Substitutions in a nanobody against a Devosia DUF5655 protein

Target, a DUF5655 domain-containing protein from Devosia: MKRRRETTADAFLAPYPDARKIYPAIARAVAALEGVTVKVQKSQIGFSRAHPFAAVWVPEMQLRRPAAPLVLSVFLRHRDPSPRWTEIVEPAPGRFTHHLELNAPADADAEVTRWLKSAWDAAE

Starting nanobody: QVQLVESGGGLVQAGGSLRLSCAASGSKSFTLAMGWYRQAPGKERELVAAIILRRRIEYADSVKGRFTISRDNAKNTVYLQMNSLKPEDTAVYYCNFKFGDFFGGQLSKADYWGKGTPVTVSS

Modelled complex:
Amino acid sequence: MKRRRETTADAFLAPYPDARKIYPAIARAVAALEGVTVKVQKSQIGFSRAHPFAAVWVPEMQLRRPAAPLVLSVFLRHRDPSPRWTEIVEPAPGRFTHHLELNAPADADAEVTRWLKSAWDAAE
Amino acid sequence: QVQLVESGGGLVQAGGSLRLSCAASGSKSFTLAMGWYRQAPGKERELVAAIILRRRIEYADSVKGRFTISRDNAKNTVYLQMNSLKPEDTAVYYCNFKFGDFFGGQLSKADYWGKGTPVTVSS
Repeated sequence: MKRRRETTADAFLAPYPDARKIYPAIARAVAALEGVTVKVQKSQIGFSRAHPFAAVWVPEMQLRRPAAPLVLSVFLRHRDPSPRWTEIVEPAPGRFTHHLELNAPADADAEVTRWLKSAWDAAE
Repeated sequence: QVQLVESGGGLVQAGGSLRLSCAASGSKSFTLAMGWYRQAPGKERELVAAIILRRRIEYADSVKGRFTISRDNAKNTVYLQMNSLKPEDTAVYYCNFKFGDFFGGQLSKADYWGKGTPVTVSS
């Protein structure tokens, strides 16, 4: 009998207890933004307005080995100068994906909230 | 298209040193992991050292204290400094890059391997 284990954030994160402890802080920051669609996909939890603006994913799921519990990816129209980002890539001209390792709920701080708001602003 | 260019292998006496390098070109995707594996004749391929998400470093127990992995982000290159080499380190060494990307807002992963660099440590 097949359950709906992959249709909710809880089901997606169930195998990853450290990620599950952190995700609510991101979800709260996103819930403060208007008009966000949360989509649980095969490899990520995506956040969209008219366009995608952020996602979270579990490195252990991709790597099959211990890693940071959760990564936040933030889609901006500029390269943010903060040294805090794990990596910034430009997959298309003028589109910058910023990756941040999250190791504890407190890592989802005011700076992260501002970055999510900035990405949300750019995604209308 | 990603291409990996390995260098630095060869023959060395026990106690000696070698430095392997592997440069990745053509990628516009973020790096999930980069590192080195090795395979000795008759054995399975094993992890030697890896950098995960550009920060976390792992080593096989057999090489800790002797090998050092590092990276040059500007050249998208991973290095393996191998010191105090032993005959047991004789193997073909493979670099590995694991990339991720958000095409259309969905994460996908691509895994690339070098052709391999022979290392022989004579006693």

The site spans a target sheet carrying Trp57, Phe75, Glu87, His99 and Glu101, a helical stretch with Pro59, Gln62 and Leu63, and nearby loops. From the binder, CDR1 lays Phe30 and Leu32 against target Trp57, CDR2 pairs charges with target Glu87 and Arg65, and CDR3 sets Phe102 on the sheet.

Every structure and binding effect here is a computed prediction, not a laboratory measurement. Numbering runs sequentially along each chain, without an antibody scheme. Substitutions are always in the binder, and each mutant is compared with the parent, the best design up to that point.

1. Lys28 in CDR1 rests against target Pro91, while Ala50 in CDR2 has no lasting contact. What follows from Lys28Tyr with Ala50Val? Prediction: a loss, so the parent stays. Tyr28 only grazes target Pro91, Val50 finds no partner, and binder Phe102 loses touch with target Ala55. A rigid ring may fit this loop less well than a flexible chain, though either substitution could be responsible.

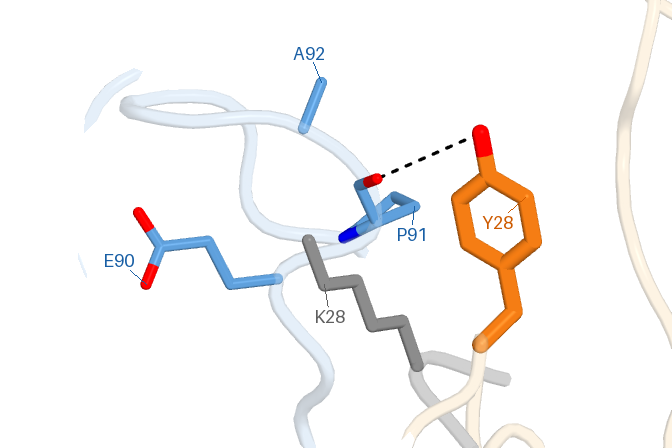
Lys28Tyr beside target Glu90, Pro91 and Ala92, with the old side chain gray, the new one orange and target residues blue. The close-ups each come from a single predicted structure, whose polar contacts are dashed; the description keeps to bonds found in a majority of the models.

2. In CDR1, Phe30 lies against target Trp57, Glu87 and His99, and the backbone of Thr31 hydrogen-bonds to that glutamate. How do Phe30Leu and Thr31Val fare together? Prediction: essentially no change, and neither is kept. Leu30 reaches the same partners, while Val31 merely brushes target Glu87. A nonaromatic hydrophobic side chain seems able to cover this patch.

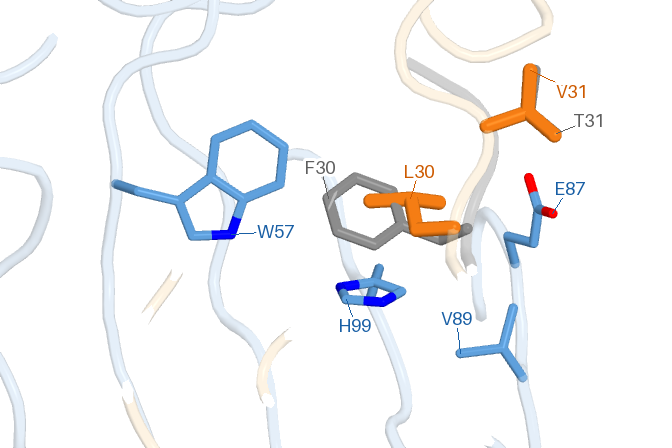
Phe30Leu and Thr31Val with target Trp57, Glu87, Val89 and His99.

3. Arg54 in CDR2 forms a salt bridge with target Glu87. Phe102 in CDR3 nestles among target Gln44, Ala55, Trp57, Ser73, Phe75 and His99. What do Arg54Tyr and Phe102Arg do? Prediction: a large loss, and the pair is dropped. The binder can no longer be placed reliably. Removing a charge pair and putting a charge into an aromatic pocket are both plausible causes.

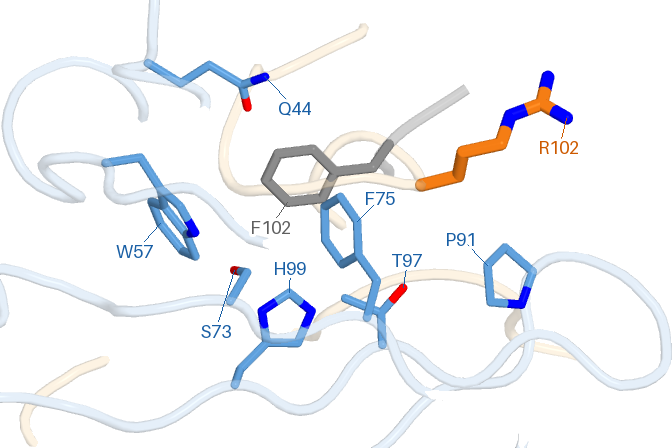
Phe102Arg among target Gln44, Trp57, Ser73, Phe75 and His99.

4. Leu53 in CDR2 sits against target Pro59 and Glu101. What about Leu53Pro alone? Prediction: the loss is large, and leucine stays. No dependable arrangement of the complex emerges. Proline restricts the backbone and lacks an amide hydrogen, so it may distort the loop that presents the neighboring binder arginines.

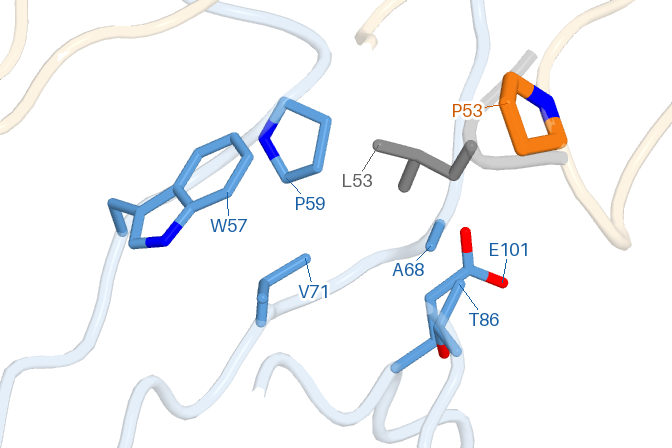
Leu53Pro near target Trp57, Pro59, Val71 and Glu101.

5. Lys98, at the base of CDR3, scarcely reaches target Leu63. Where does Lys98Tyr lead? Prediction: to a loss, leaving the parent in place. The ring does settle against target Leu63, but binder Lys109 loses its hydrogen bond to the backbone of target Gln62. The added bulk may displace another part of CDR3.

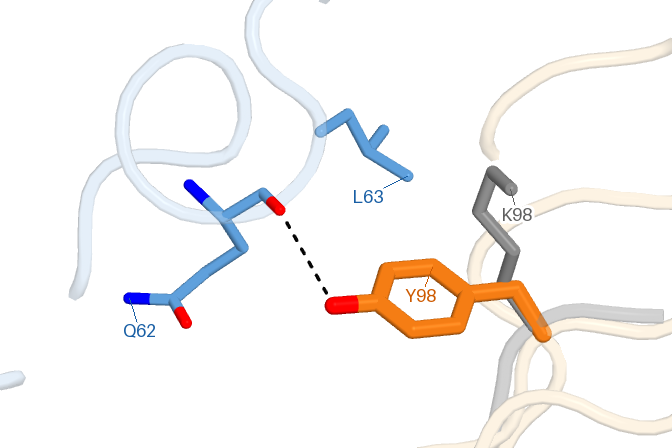
Lys98Tyr beside target Gln62 and Leu63.

6. Ser29 in CDR1 skims target Glu87 and Val89, and binder Leu53 contacts target Pro59 and Glu101. What if both shrink, through Ser29Gly and Leu53Ser? Prediction: a gain, and this mutant becomes the parent. Gly29 remains peripheral, while Ser53 meets target Ala67 and hydrogen-bonds to the backbone of target Ala68. Binder Phe30 adds target Thr86, and binder Leu32 adds target Gln62 and Leu63. Glycine's flexibility may help CDR1 settle, or the new hydrogen bond may matter; the pair shares the credit.

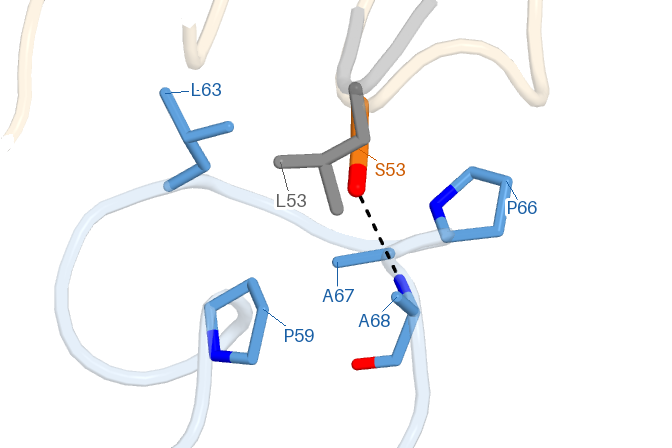
Leu53Ser near target Pro59, Ala67 and Ala68, with the old binder laid onto the new pose.

7. Binder Phe30 now touches target Trp57, Thr86, Glu87, His99 and Glu101, and binder Leu32 touches target Trp57, Gln62 and Leu63. What comes of Phe30Leu with Leu32Ser? Prediction: a large loss, with no trustworthy placement of the binder, so both are discarded. Since Leu30 is tolerated in mutant 2, albeit in another parent, suspicion falls on the small, polar Ser32 facing a hydrophobic surface.

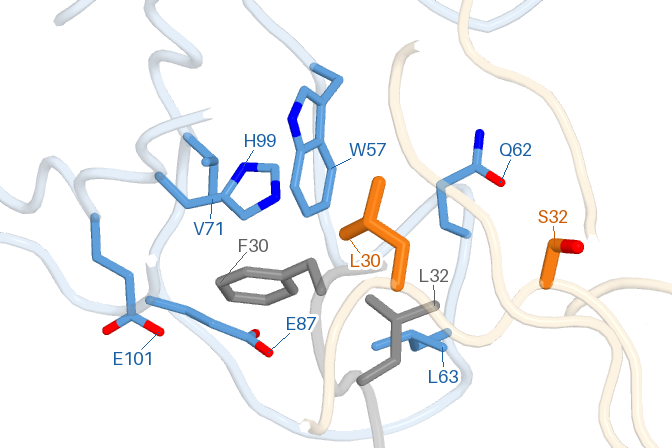
Phe30Leu and Leu32Ser with target Trp57, Gln62, Leu63, Glu87 and His99.

8. Binder Lys28 leans on target Pro91 and hydrogen-bonds to its backbone. Leu107 in CDR3 covers target Trp57 and Gln62, its own backbone bonding to target Ser43 and Gln44. How does the site take Lys28Arg and Leu107Arg? Prediction: the pair brings a loss and is set aside. Arg28 forms a salt bridge with target Glu87 and the CDR2 contacts rearrange, but Arg107 holds nothing steadily. The new charge pair probably cannot repay the lost CDR3 packing and hydrogen bonds.

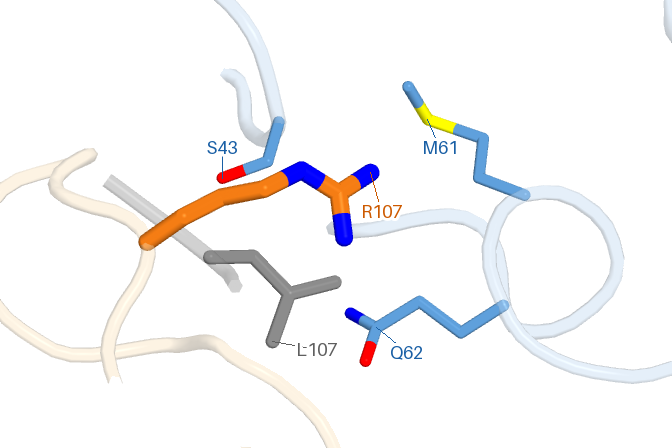
Leu107Arg near target Ser43, Met61 and Gln62, with the old binder superimposed on the new pose.

9. Gln106 in CDR3 lightly touches target Gln41 and Gln44. Does Gln106Ile make a difference? Prediction: yes, a gain, and Ile106 is carried forward. It only grazes target Ser43 and Gln44, and some contacts elsewhere disappear, including that of binder Phe30 with target Glu87. The contacts do not explain this result. Perhaps the branched side chain steadies the loop.

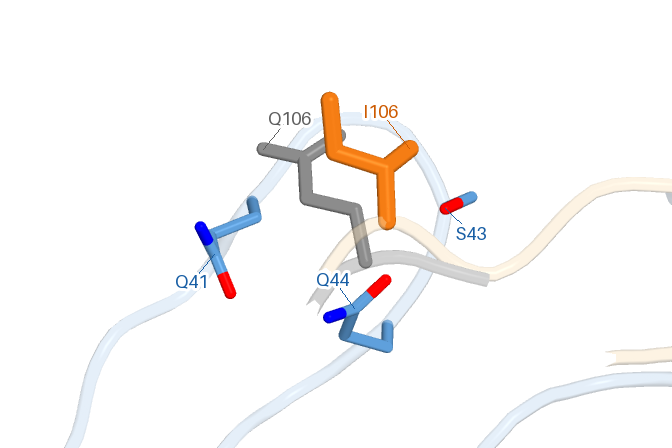
Gln106Ile beside target Gln41, Ser43 and Gln44.

10. Binder Ser53 engages target Ala67 and Ala68, while Lys109 in CDR3 meets target Gln62 through packing and a backbone hydrogen bond. What happens with Ser53Leu, a reversion, plus Lys109Thr? Prediction: together they give a gain and form the new parent. Leu53 fits against target Pro59, Val71 and Glu101, and Thr109 both touches and hydrogen-bonds to target Gln62. Binder Ile52 and Lys98 close on target Leu63, while CDR1 gives up some contacts and regains another. A snugger fit around the helix is a plausible reason, though neither substitution is isolated.

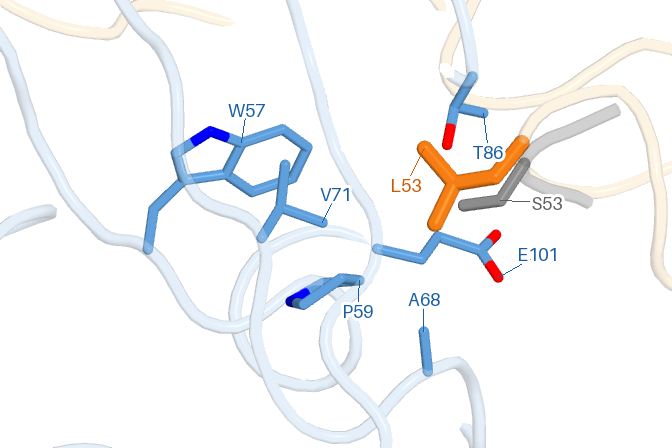
Ser53Leu near target Pro59, Val71 and Glu101, with the old binder overlaid on the new pose.

11. In CDR1, Leu32 contacts target Trp57, Gln62 and Leu63, whereas binder Met34 has no regular partner. What do Leu32Ile and Met34Val yield? Prediction: a loss, and the parent stands. Ile32 keeps target Trp57 and Leu63 but misses Gln62. Binder Val34 stays out of contact, and added CDR2 contacts do not compensate. Leucine's shape may matter, or Val34 may alter the loop's support.

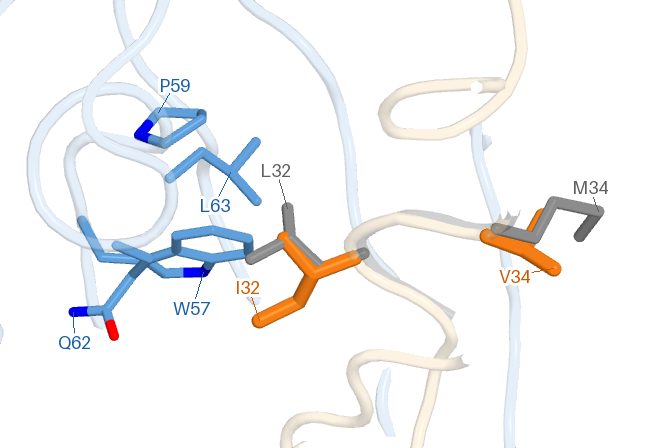
Leu32Ile and Met34Val with target Trp57, Pro59, Gln62 and Leu63.

12. Binder Lys28 lies on target Pro91, and Asp111 in CDR3 makes no persistent contact. How about Lys28Ile with Asp111Glu? Prediction: a loss results, so neither is retained. Neither new residue holds the target, and binder Arg54 trades its salt bridge with target Glu87 for contacts with target Thr86. Binder Ile52 and Lys98 also leave target Leu63. These wider shifts may account for the cost.

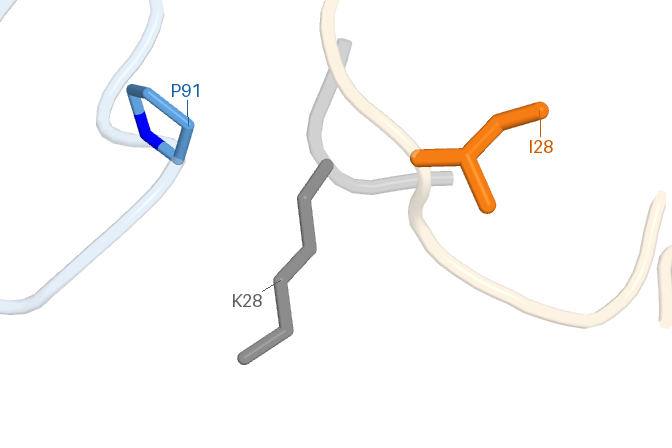
Lys28Ile and target Pro91.

13. In CDR2, Ile52 touches target Leu63. Binder Arg56 lies along target Ala67 and Ala68, with a salt bridge to target Glu101 and a hydrogen bond to target Asn103. What is the effect of Ile52Phe and Arg56Pro? Prediction: a large loss, and the parent remains. Phe52 reaches target Leu63 and Arg65, but Pro56 is disengaged and binder Arg54 lets go of target Glu87. Proline cannot replace arginine's polar interactions and may bend the loop, although the bulkier Phe52 could contribute.

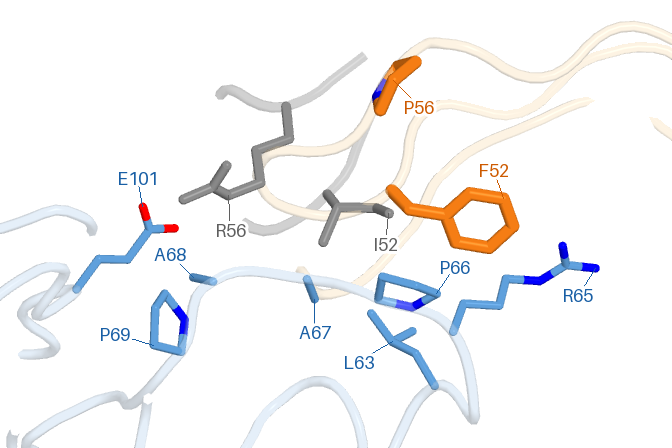
Ile52Phe and Arg56Pro with target Leu63, Arg65, Ala67, Ala68 and Glu101.

14. Binder Gly29 brushes target Glu87 and Val89, and binder Leu53 covers target Pro59, Val71 and Glu101. Which way do Gly29Ser and Leu53Ile move things? Prediction: toward a loss, so both are left behind. Ser29 is as peripheral as glycine. Ile53 exchanges target Val71 for Leu63, which binder Ile52 no longer touches. Branching nearer the backbone may fit less well, or CDR1 may miss glycine's freedom.

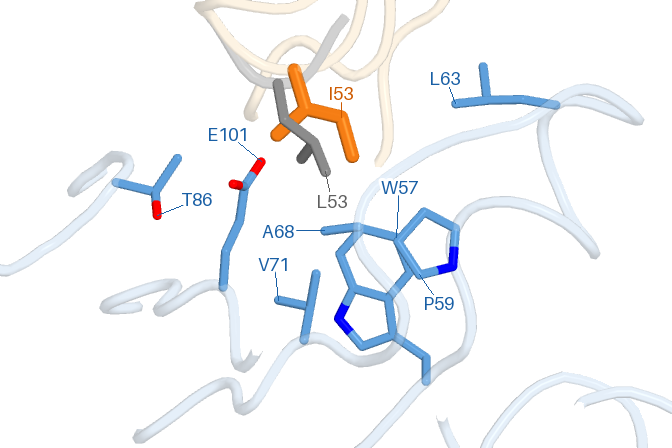
Leu53Ile among target Pro59, Leu63, Val71 and Glu101.

15. The parent's Lys28 still rests on target Pro91. What does Lys28Ile do by itself? Prediction: a loss, and lysine is kept. Ile28 maintains the proline contact here, yet binder Ile52 and Lys98 again part from target Leu63. Touching the proline is apparently not enough; lysine's particular shape and charge may help seat the binder.

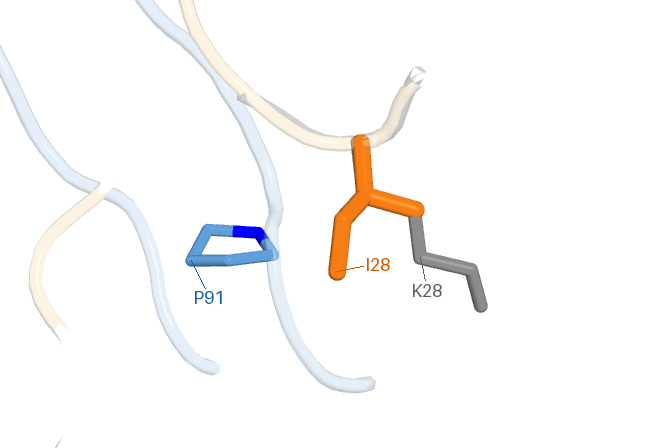
Lys28Ile next to target Pro91.

16. With binder Lys28 on target Pro91 and Ala33 of CDR1 just reaching target Leu63, what does Lys28Ile do alongside Ala33Leu? Prediction: the combination gives a loss and is not adopted. Leu33 presses on target Leu63, and binder Arg55 gains a salt bridge to target Glu101. However, Ile28 is out of steady contact, and binder Ile52 and Lys98 lose target Leu63. That last shift accompanies every Ile28 mutant, suggesting a cost that Leu33 does not repair.

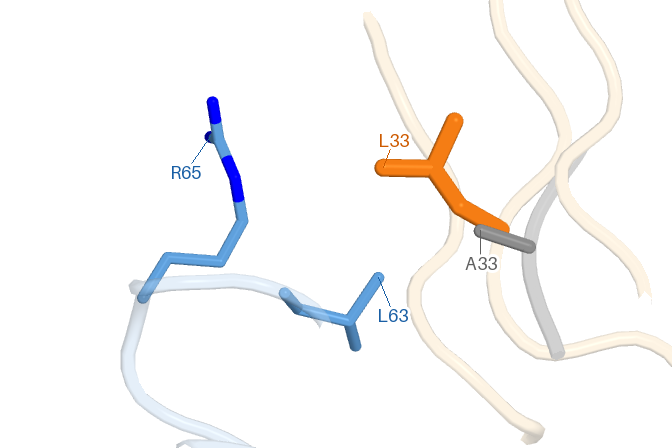
Ala33Leu beside target Leu63 and Arg65.

The best design overall is mutant 10, a large predicted gain over the start. It carries Ser29Gly, Gln106Ile and Lys109Thr, with position 53 back at leucine.

Final nanobody: QVQLVESGGGLVQAGGSLRLSCAASGSKGFTLAMGWYRQAPGKERELVAAIILRRRIEYADSVKGRFTISRDNAKNTVYLQMNSLKPEDTAVYYCNFKFGDFFGGILSTADYWGKGTPVTVSS

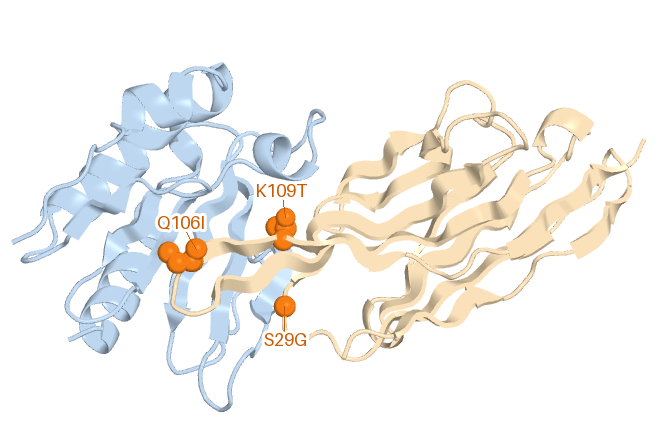
The final complex, with the target pale blue, the binder pale orange and side chains that differ from the start as orange spheres.

What, then, does this target want? The predictions favor hydrophobic cover around target Trp57 and the neighboring helix, supplied by binder Phe30, Leu32, Ile52, Leu53, Phe102 and Leu107. Leucine appears acceptable at binder position 30, and serine workable at 53. Around this center they favor complementary charges: binder Arg54 with target Glu87, binder Arg56 with target Glu101, and binder Glu58 with target Arg65. The CDR3 backbone adds hydrogen bonds to target Ser43 and Gln44.

At the rim, the favored binder has Lys28, a flexible Gly29, a branched Ile106 and a small, polar Thr109, although only Ile106 shows a predicted gain by itself. The predictions argue against proline at 53, isoleucine at 28 and tyrosine at 98. Less directly, through paired substitutions, they also discourage proline at 56, serine at 32 and arginine at 102 or 107. A new contact is worth judging by what it displaces elsewhere.